# A nanobody against a VapC family toxin

The target is a VapC family toxin from a type II toxin-antitoxin system of a Nitrospirota bacterium. The binding site combines one face of a helix with neighbouring strands and loops, including the end of the chain.

Target sequence: MTETVFVDSFAWIAAINKSDDYHEISLKAIETFLKNGIKLITSNYVIIETINALSKAEFRKAVAEFVDKLEKSPSVEIITITDEIYNNAWMLYQQRMDKDWGITDCTSFEVMRIFNIKKAFTNDKHFEQAGYFLVLK

Starting nanobody, 119 residues: QVQLVESGGGLVQAGGSLRLSCGASGTDSEIYLMGWYRQASGKQRELVASITSDGNTNYADSVKGRFTISRDNAKNTVYLQMNSLKPEDTAVYYCKAYEIDGTDIDPYWGQGTQVTVSS

Co-folded model of the target and the binder:
Amino acid sequence: MTETVFVDSFAWIAAINKSDDYHEISLKAIETFLKNGIKLITSNYVIIETINALSKAEFRKAVAEFVDKLEKSPSVEIITITDEIYNNAWMLYQQRMDKDWGITDCTSFEVMRIFNIKKAFTNDKHFEQAGYFLVLK
Amino acid sequence: QVQLVESGGGLVQAGGSLRLSCGASGTDSEIYLMGWYRQASGKQRELVASITSDGNTNYADSVKGRFTISRDNAKNTVYLQMNSLKPEDTAVYYCKAYEIDGTDIDPYWGQGTQVTVSS
């Protein structure tokens, strides 16, 4: 059984942006996970969020190259958010009036539920609130 | 459990030098990133310098040119050479390390060592 980690935009942004406080540890962790046969799952919504966070022209080449590498990696799967996943995430969003969870987070939680993923690479405490473990403690 | 043991703090006159050491023990896993943070009284803890096992360094702007971070991978020990010390460098200095073990990235902190720079 292959161990699987959900990767949130925090980790991708850190891996791309050399000035990010978490740049070195994010790159090293991703490299280590892939080397050790760990499957990385993310979503197209997370990738869109990552690209938009790094919209400045100075990042354009680095983002494009990084996303191209992700799309070609056999150990990284980018899940397409279907109408079903979105609708379930939207229901979760509406139900949790007590939480500050964005819609992208809710789609991530739905992906993690469907694929039975327990651990996320993020510093976003919303994932812990939703009952998931964090790669980064 | 990773344990971090710091040493080398103390009282020094402005313009003087100190060398901090931090040794990591208690693991066979890779200690990839080690560094120093400091916390002055009433302020938030801030990064001073960090170094990867590959030798890549990062420094806060306020210490560039005055402080040098280095490490001995065989001993899992990180050093901070602090030259041209100023009263504003007065703080508790904390060692930090990250361990990657499986899919866990665990931060560890030392107990802190006081550095006091008198004018």

Residues are numbered sequentially along each chain, not by an antibody scheme. Every structure here is predicted, and every effect comes from comparing computed interfaces rather than from measurement. Each variant is made from the template, the best design so far, and judged against it.

## CDR3 along the helix and chain end

Problem: The first swap is I to Q at position 100, in the binder's CDR3 loop. The isoleucine rests against target I25, K28 and A29. What's the likely effect?

Solution: Likely a loss in binding. Q100 touches target T32 instead. Binder D54 gains a salt bridge to target K28, but binder T52 and I105 lose target E24 and F121, respectively. A polar amide probably covers this greasy patch of helix less well.

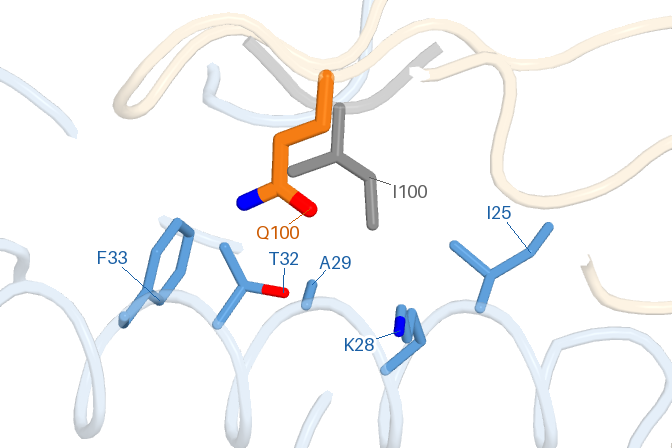
I to Q at position 100, with the old side chain gray, the new one orange, and target I25, K28, A29 and T32 blue. Only one of the repeated predictions is pictured each time, with dashes for its possible hydrogen bonds; the text follows the consensus of the predictions, so the two can differ.

Problem: This variant pairs N to H at position 56, in CDR2, with I to S at position 105. N56 grazes target E24. I105 nestles among target I25, A29, F121, V135 and L136, and its backbone hydrogen-bonds to those of V135 and K137. Would you call the result a stronger or weaker binder?

Solution: Far weaker, by prediction, with no reliable placement on the target. Losing the hydrophobic bulk of I105 is the likelier cause, though the swaps are not separated.

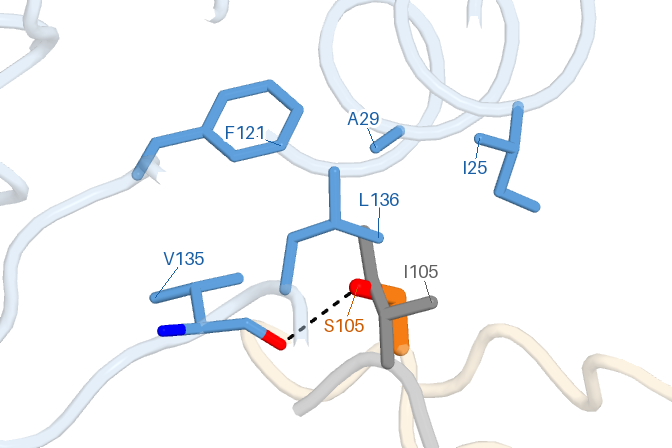
I to S at position 105, with target I25, A29, F121, V135 and L136.

Problem: Take T to K at position 103. The threonine hydrogen-bonds to target E3 and K119 and lies against V5, F33 and I38. Is this version a better binder than the template?

Solution: No, it is predicted to be much poorer, and no dependable complex emerges. A long, positive side chain may be unwelcome beside target K119, even with E3 nearby.

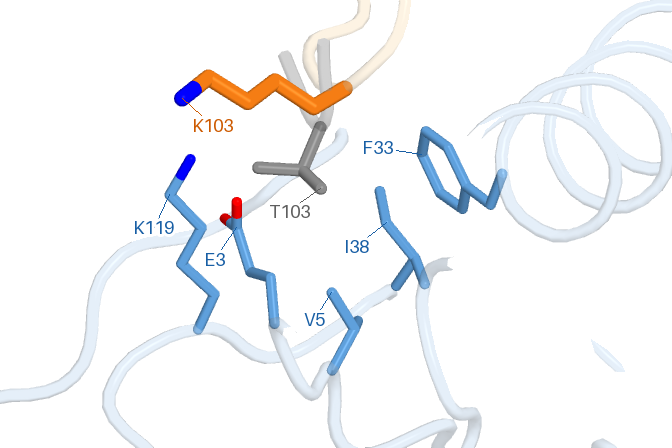
T to K at position 103, with target E3, V5, F33, I38 and K119.

Problem: The same threonine, linking target E3 and K119, changes again. Could T to N at position 103 weaken the interaction?

Solution: Unlikely; predicted binding stays similar, and the template is unchanged. N103 keeps both hydrogen bonds and still touches target V5 and F33, so one small polar residue seems to stand in for another.

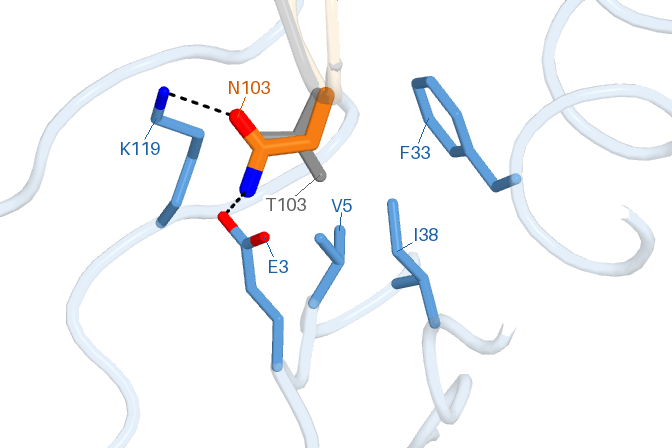
T to N at position 103, with target E3, V5, F33 and K119.

Problem: Consider D to N at position 106, where the aspartate only brushes target K137. For binding, is this an upgrade or a downgrade?

Solution: A predicted upgrade, and N106 joins the template. It too only brushes K137, but binder D104 now leans on that lysine. Removing a negative charge near D104 may help the loop settle, although the contacts explain little.

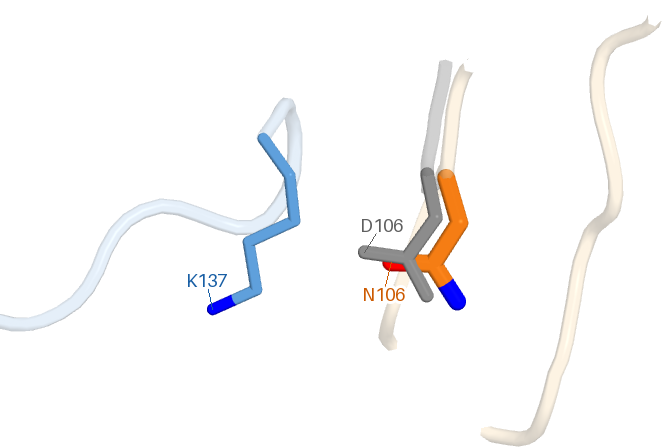
D to N at position 106, with target K137.

Problem: In this template, binder I100 covers target I25, K28, A29 and T32. What's the likely effect of I to V at position 100?

Solution: A loss in binding is expected. V100 merely skims target T32 and F33, while binder L33 replaces Y32 against target E24. Together with the glutamine result, this suggests that the position needs both reach and hydrophobic character.

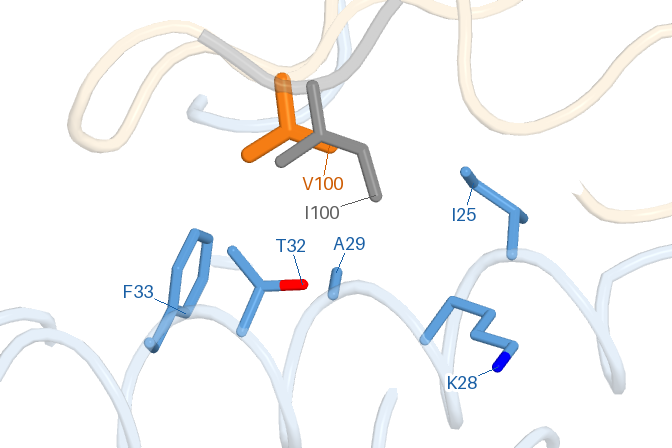
I to V at position 100, with target I25, K28, A29, T32 and F33.

Problem: Binder I105 sits in the cluster formed by target I25, A29, F121, V135 and L136. With I to E at position 105, would the binder be stronger or weaker?

Solution: Much weaker in the prediction, which finds no convincing way to dock it. Burying a carboxylate among nonpolar side chains probably strips away its water with little in return.

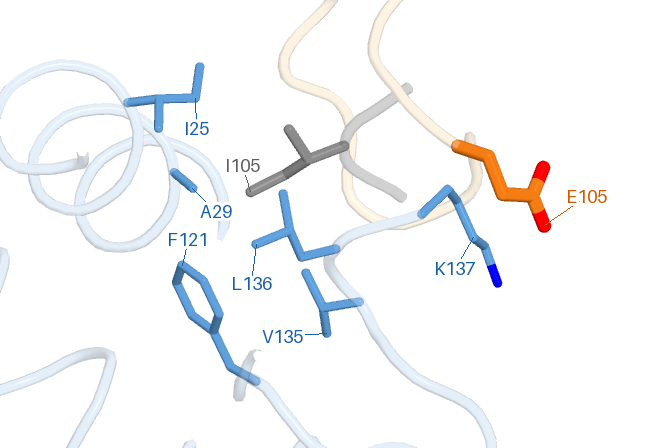
I to E at position 105, laid onto the template's pose, with target I25, A29, F121, V135 and L136.

Problem: Next is D to Q at position 104. The aspartate forms salt bridges with target K119 and K137. Does this version bind better than the template?

Solution: No, it is modelled as a poorer binder. Q104 makes only glancing contact with target F133, V135 and K137, while binder L33 picks up target E24. The two lysines appear to want a negative partner.

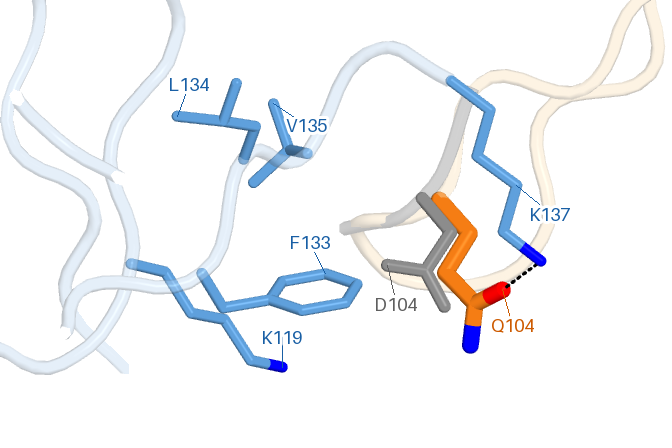
D to Q at position 104, with target K119, F133, V135 and K137.

Problem: Binder I105 spans from target I25 and A29 to F121, V135 and L136. Could I to Y at position 105 weaken the interaction?

Solution: Yes, it is predicted to weaken it. Y105 keeps the backbone pairing, reaches target K28 and hydrogen-bonds to the backbone of A29, but loses F121. Binder L33 gains target I25, while binder I100 loses I25 and A29, and binder Y32 loses E24. The larger ring seems to fit only by crowding its neighbours.

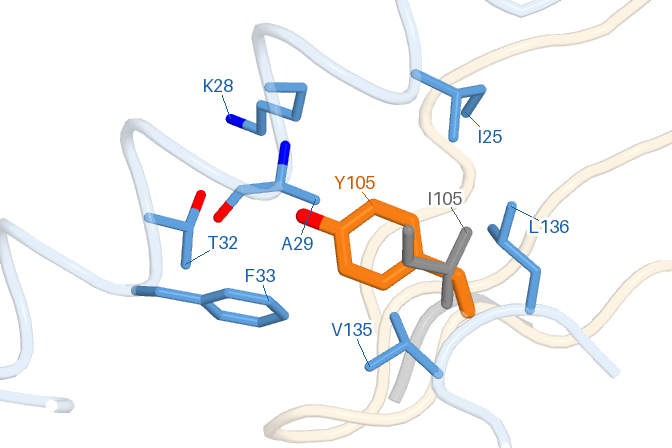
I to Y at position 105, with target I25, K28, A29, V135 and L136.

## The CDR1 edge and the middle of CDR3

Problem: In CDR1, binder E30 makes a salt bridge with target K28. Is E to I at position 30 an upgrade or a downgrade?

Solution: Neither; the prediction is a sideways move, and E30 stays. I30 has no lasting contact with the target. The bridge apparently adds little, as is common for charge pairs exposed to water.

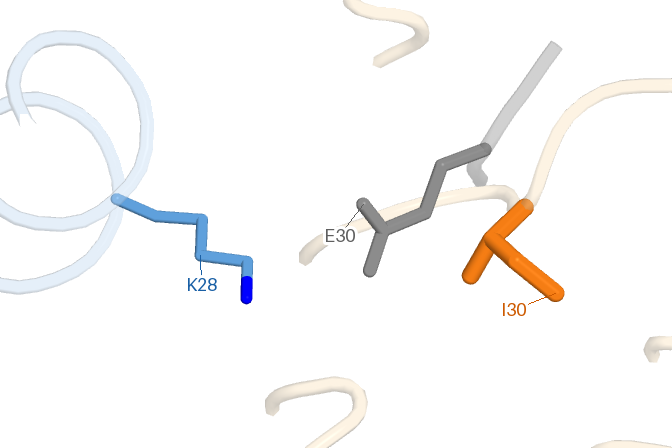
E to I at position 30, with target K28.

Problem: Back among target I25, A29, F121, V135 and L136, what's the likely effect of I to D at position 105?

Solution: A large predicted loss in binding, with no trustworthy bound arrangement. Aspartate fares like the longer glutamate, suggesting that this hollow rejects an acid of either length.

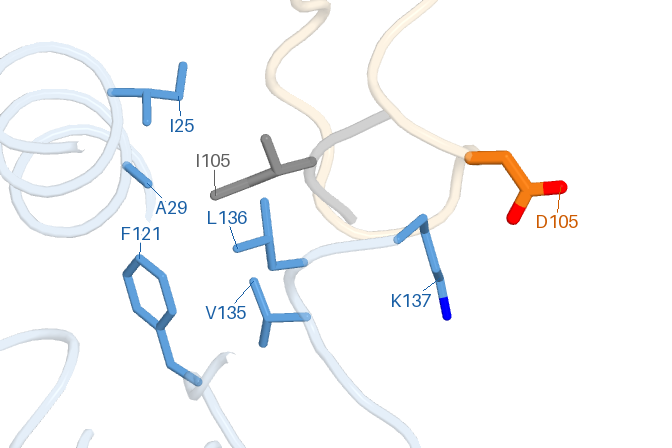
I to D at position 105, laid onto the template's pose, with target I25, A29, F121, V135 and L136.

Problem: Binder T103 hydrogen-bonds to target E3 and K119, beside V5, F33 and I38. Would T to M at position 103 make a stronger or weaker binder?

Solution: Neither; computed binding is comparable, and T103 stays. M103 lies against target E3, V5, I38 and K119 without the hydrogen bonds, and binder I100 loses target A29. Nonpolar contact may compensate, or those bonds may matter little.

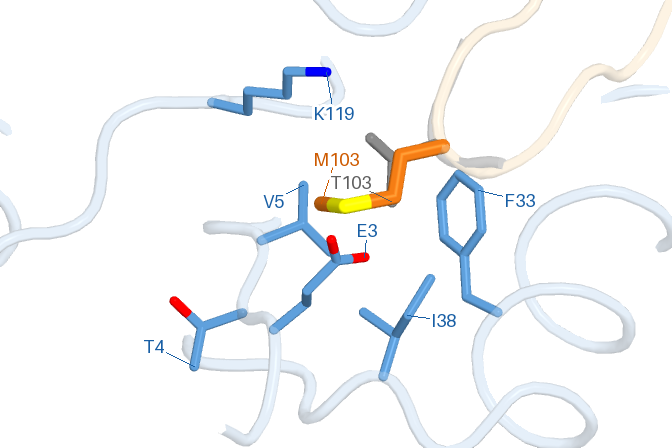
T to M at position 103, with target E3, V5, F33, I38 and K119.

Problem: Now take I to N at position 105, replacing the side chain that meets target I25, A29, F121, V135 and L136. Is this a better binder than the template?

Solution: No, it is predicted to be far poorer and cannot be placed with any certainty. Asparagine is neutral and close to isoleucine in size, so polarity even without charge seems enough to spoil the fit.

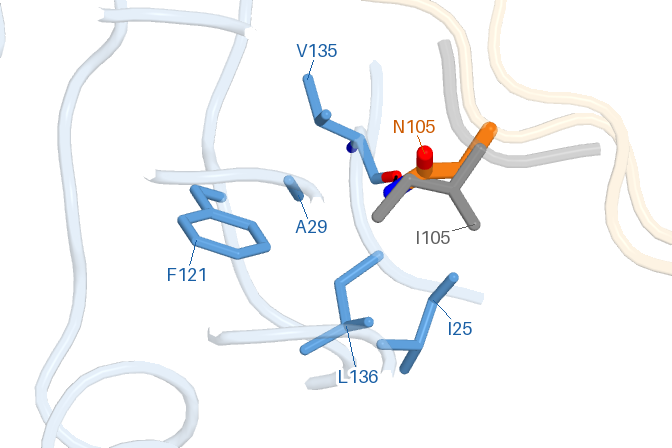
I to N at position 105, with target I25, A29, F121, V135 and L136.

## The flanks and tip of CDR3, with CDR2

Problem: Binder Y98 rests on target I25. Is Y to V at position 98 an upgrade or a downgrade for binding?

Solution: A computed upgrade, and V98 is carried forward. Valine still touches I25 and binder N106 settles against target K137, although binder I100 loses target I25, A29 and T32. The smaller, branched residue may suit the loop's base, but the contacts alone don't explain the gain.

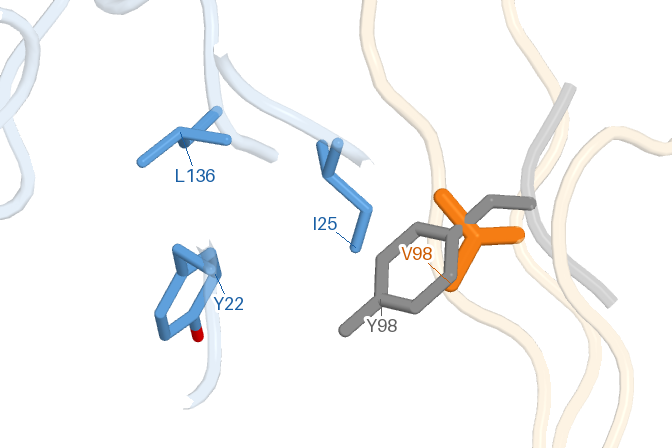
Y to V at position 98, with target Y22, I25 and L136.

Problem: Binder P107 lies against target K137. Could P to Q at position 107 weaken the interaction?

Solution: Unlikely; it is expected to strengthen it, and Q107 enters the template. It touches and hydrogen-bonds to target Y22, and its backbone pairs with that of K137. Binder K96 also bonds to Y22, and I100 regains target A29 and T32. Salt bridges from binder E30 to target K28 and binder D104 to target K119 drop out, as does the contact of I105 with target I25. Proline lacks a backbone NH, so supplying one plausibly extends the pairing with the target's chain end.

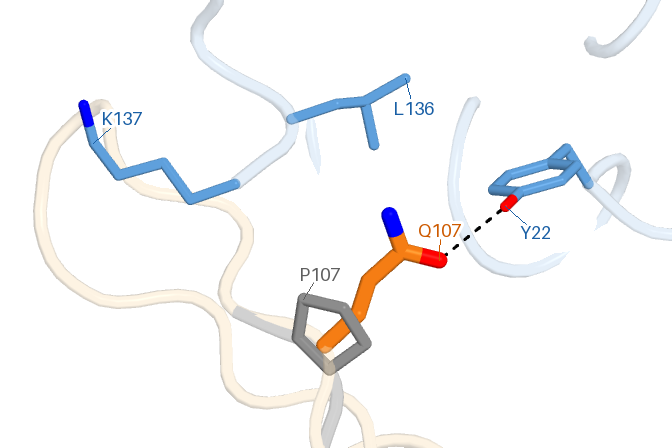
P to Q at position 107, with target Y22, L136 and K137.

Problem: This variant combines N to K at position 56 with G to P at position 102. N56 now rests on target E24, while G102 only skims target T32, F33 and N36. What's the likely effect?

Solution: A predicted gain in binding, and both swaps are kept. K56 forms a salt bridge with E24, and P102 meets N36. Binder I100 recovers target I25, and D104 its bridge to target K119. Binder T103 gains a backbone hydrogen bond to K119 but loses its bond to target E3 and contact with V5 and F33. The new charge pair, a stiffer loop, or both could be responsible.

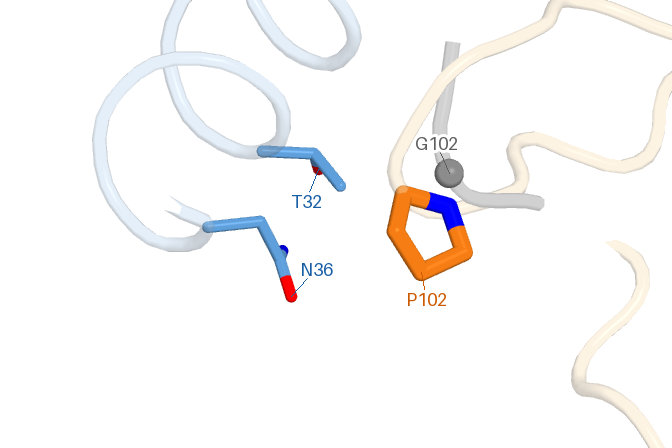
G to P at position 102, with target T32 and N36.

Problem: Consider K to V at position 96 together with T to I at position 103. K96 hydrogen-bonds to target Y22, while T103 touches target E3 and I38 and has a backbone hydrogen bond to K119. Is the result stronger or weaker?

Solution: Weaker, as modelled, so neither swap is kept. V96 makes no consistent target contact, and I103 touches target E3, V5, I38 and K119 without the hydrogen bond. Binder I105 gains target F33, while I100 loses target I25. Since position 103 tolerates methionine, the lost bond to Y22 is a plausible cause, but neither swap is tested alone.

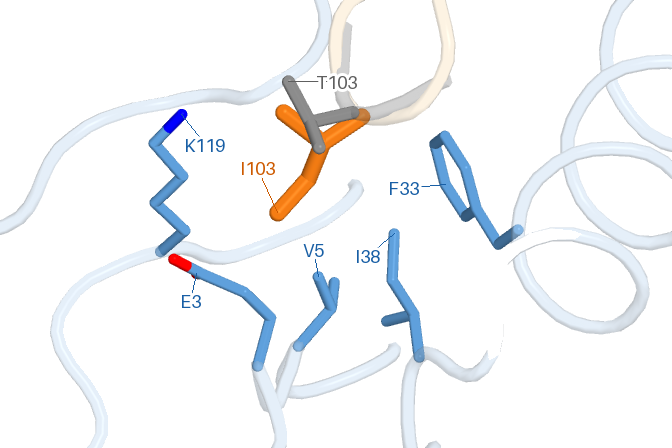
T to I at position 103, with target E3, V5, F33, I38 and K119.

## The whole interface

The best design carries K56, V98, P102, N106 and Q107. Its modelled interface is confident, and it is predicted to bind far better than the starting nanobody.

Final sequence: QVQLVESGGGLVQAGGSLRLSCGASGTDSEIYLMGWYRQASGKQRELVASITSDGKTNYADSVKGRFTISRDNAKNTVYLQMNSLKPEDTAVYYCKAVEIDPTDINQYWGQGTQVTVSS

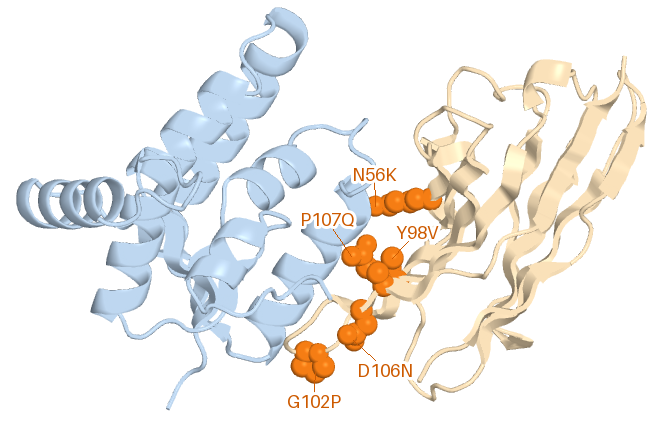
The final complex, with the target pale blue, the binder pale orange, and side chains that differ from the start as orange spheres.

The predictions favor an interface carried by the binder's CDR3. Isoleucine at 105 fills the hydrophobic hollow, isoleucine at 100 covers the helix, and aspartate at 104 pairs with target K119 and K137. Around that core, they favor compact valine at 98, neutral asparagine at 106, and glutamine at 107, which joins binder K96 in bonding to target Y22. Lysine at 56 and proline at 102 are supported as a pair.

Binder position 30 can do without its salt bridge, and 103 accepts threonine, asparagine or methionine. The predictions argue against polar or acidic residues at 105 and lysine at 103 above all, and also against tyrosine at 105, a shorter or polar side chain at 100, and giving up the acid at 104.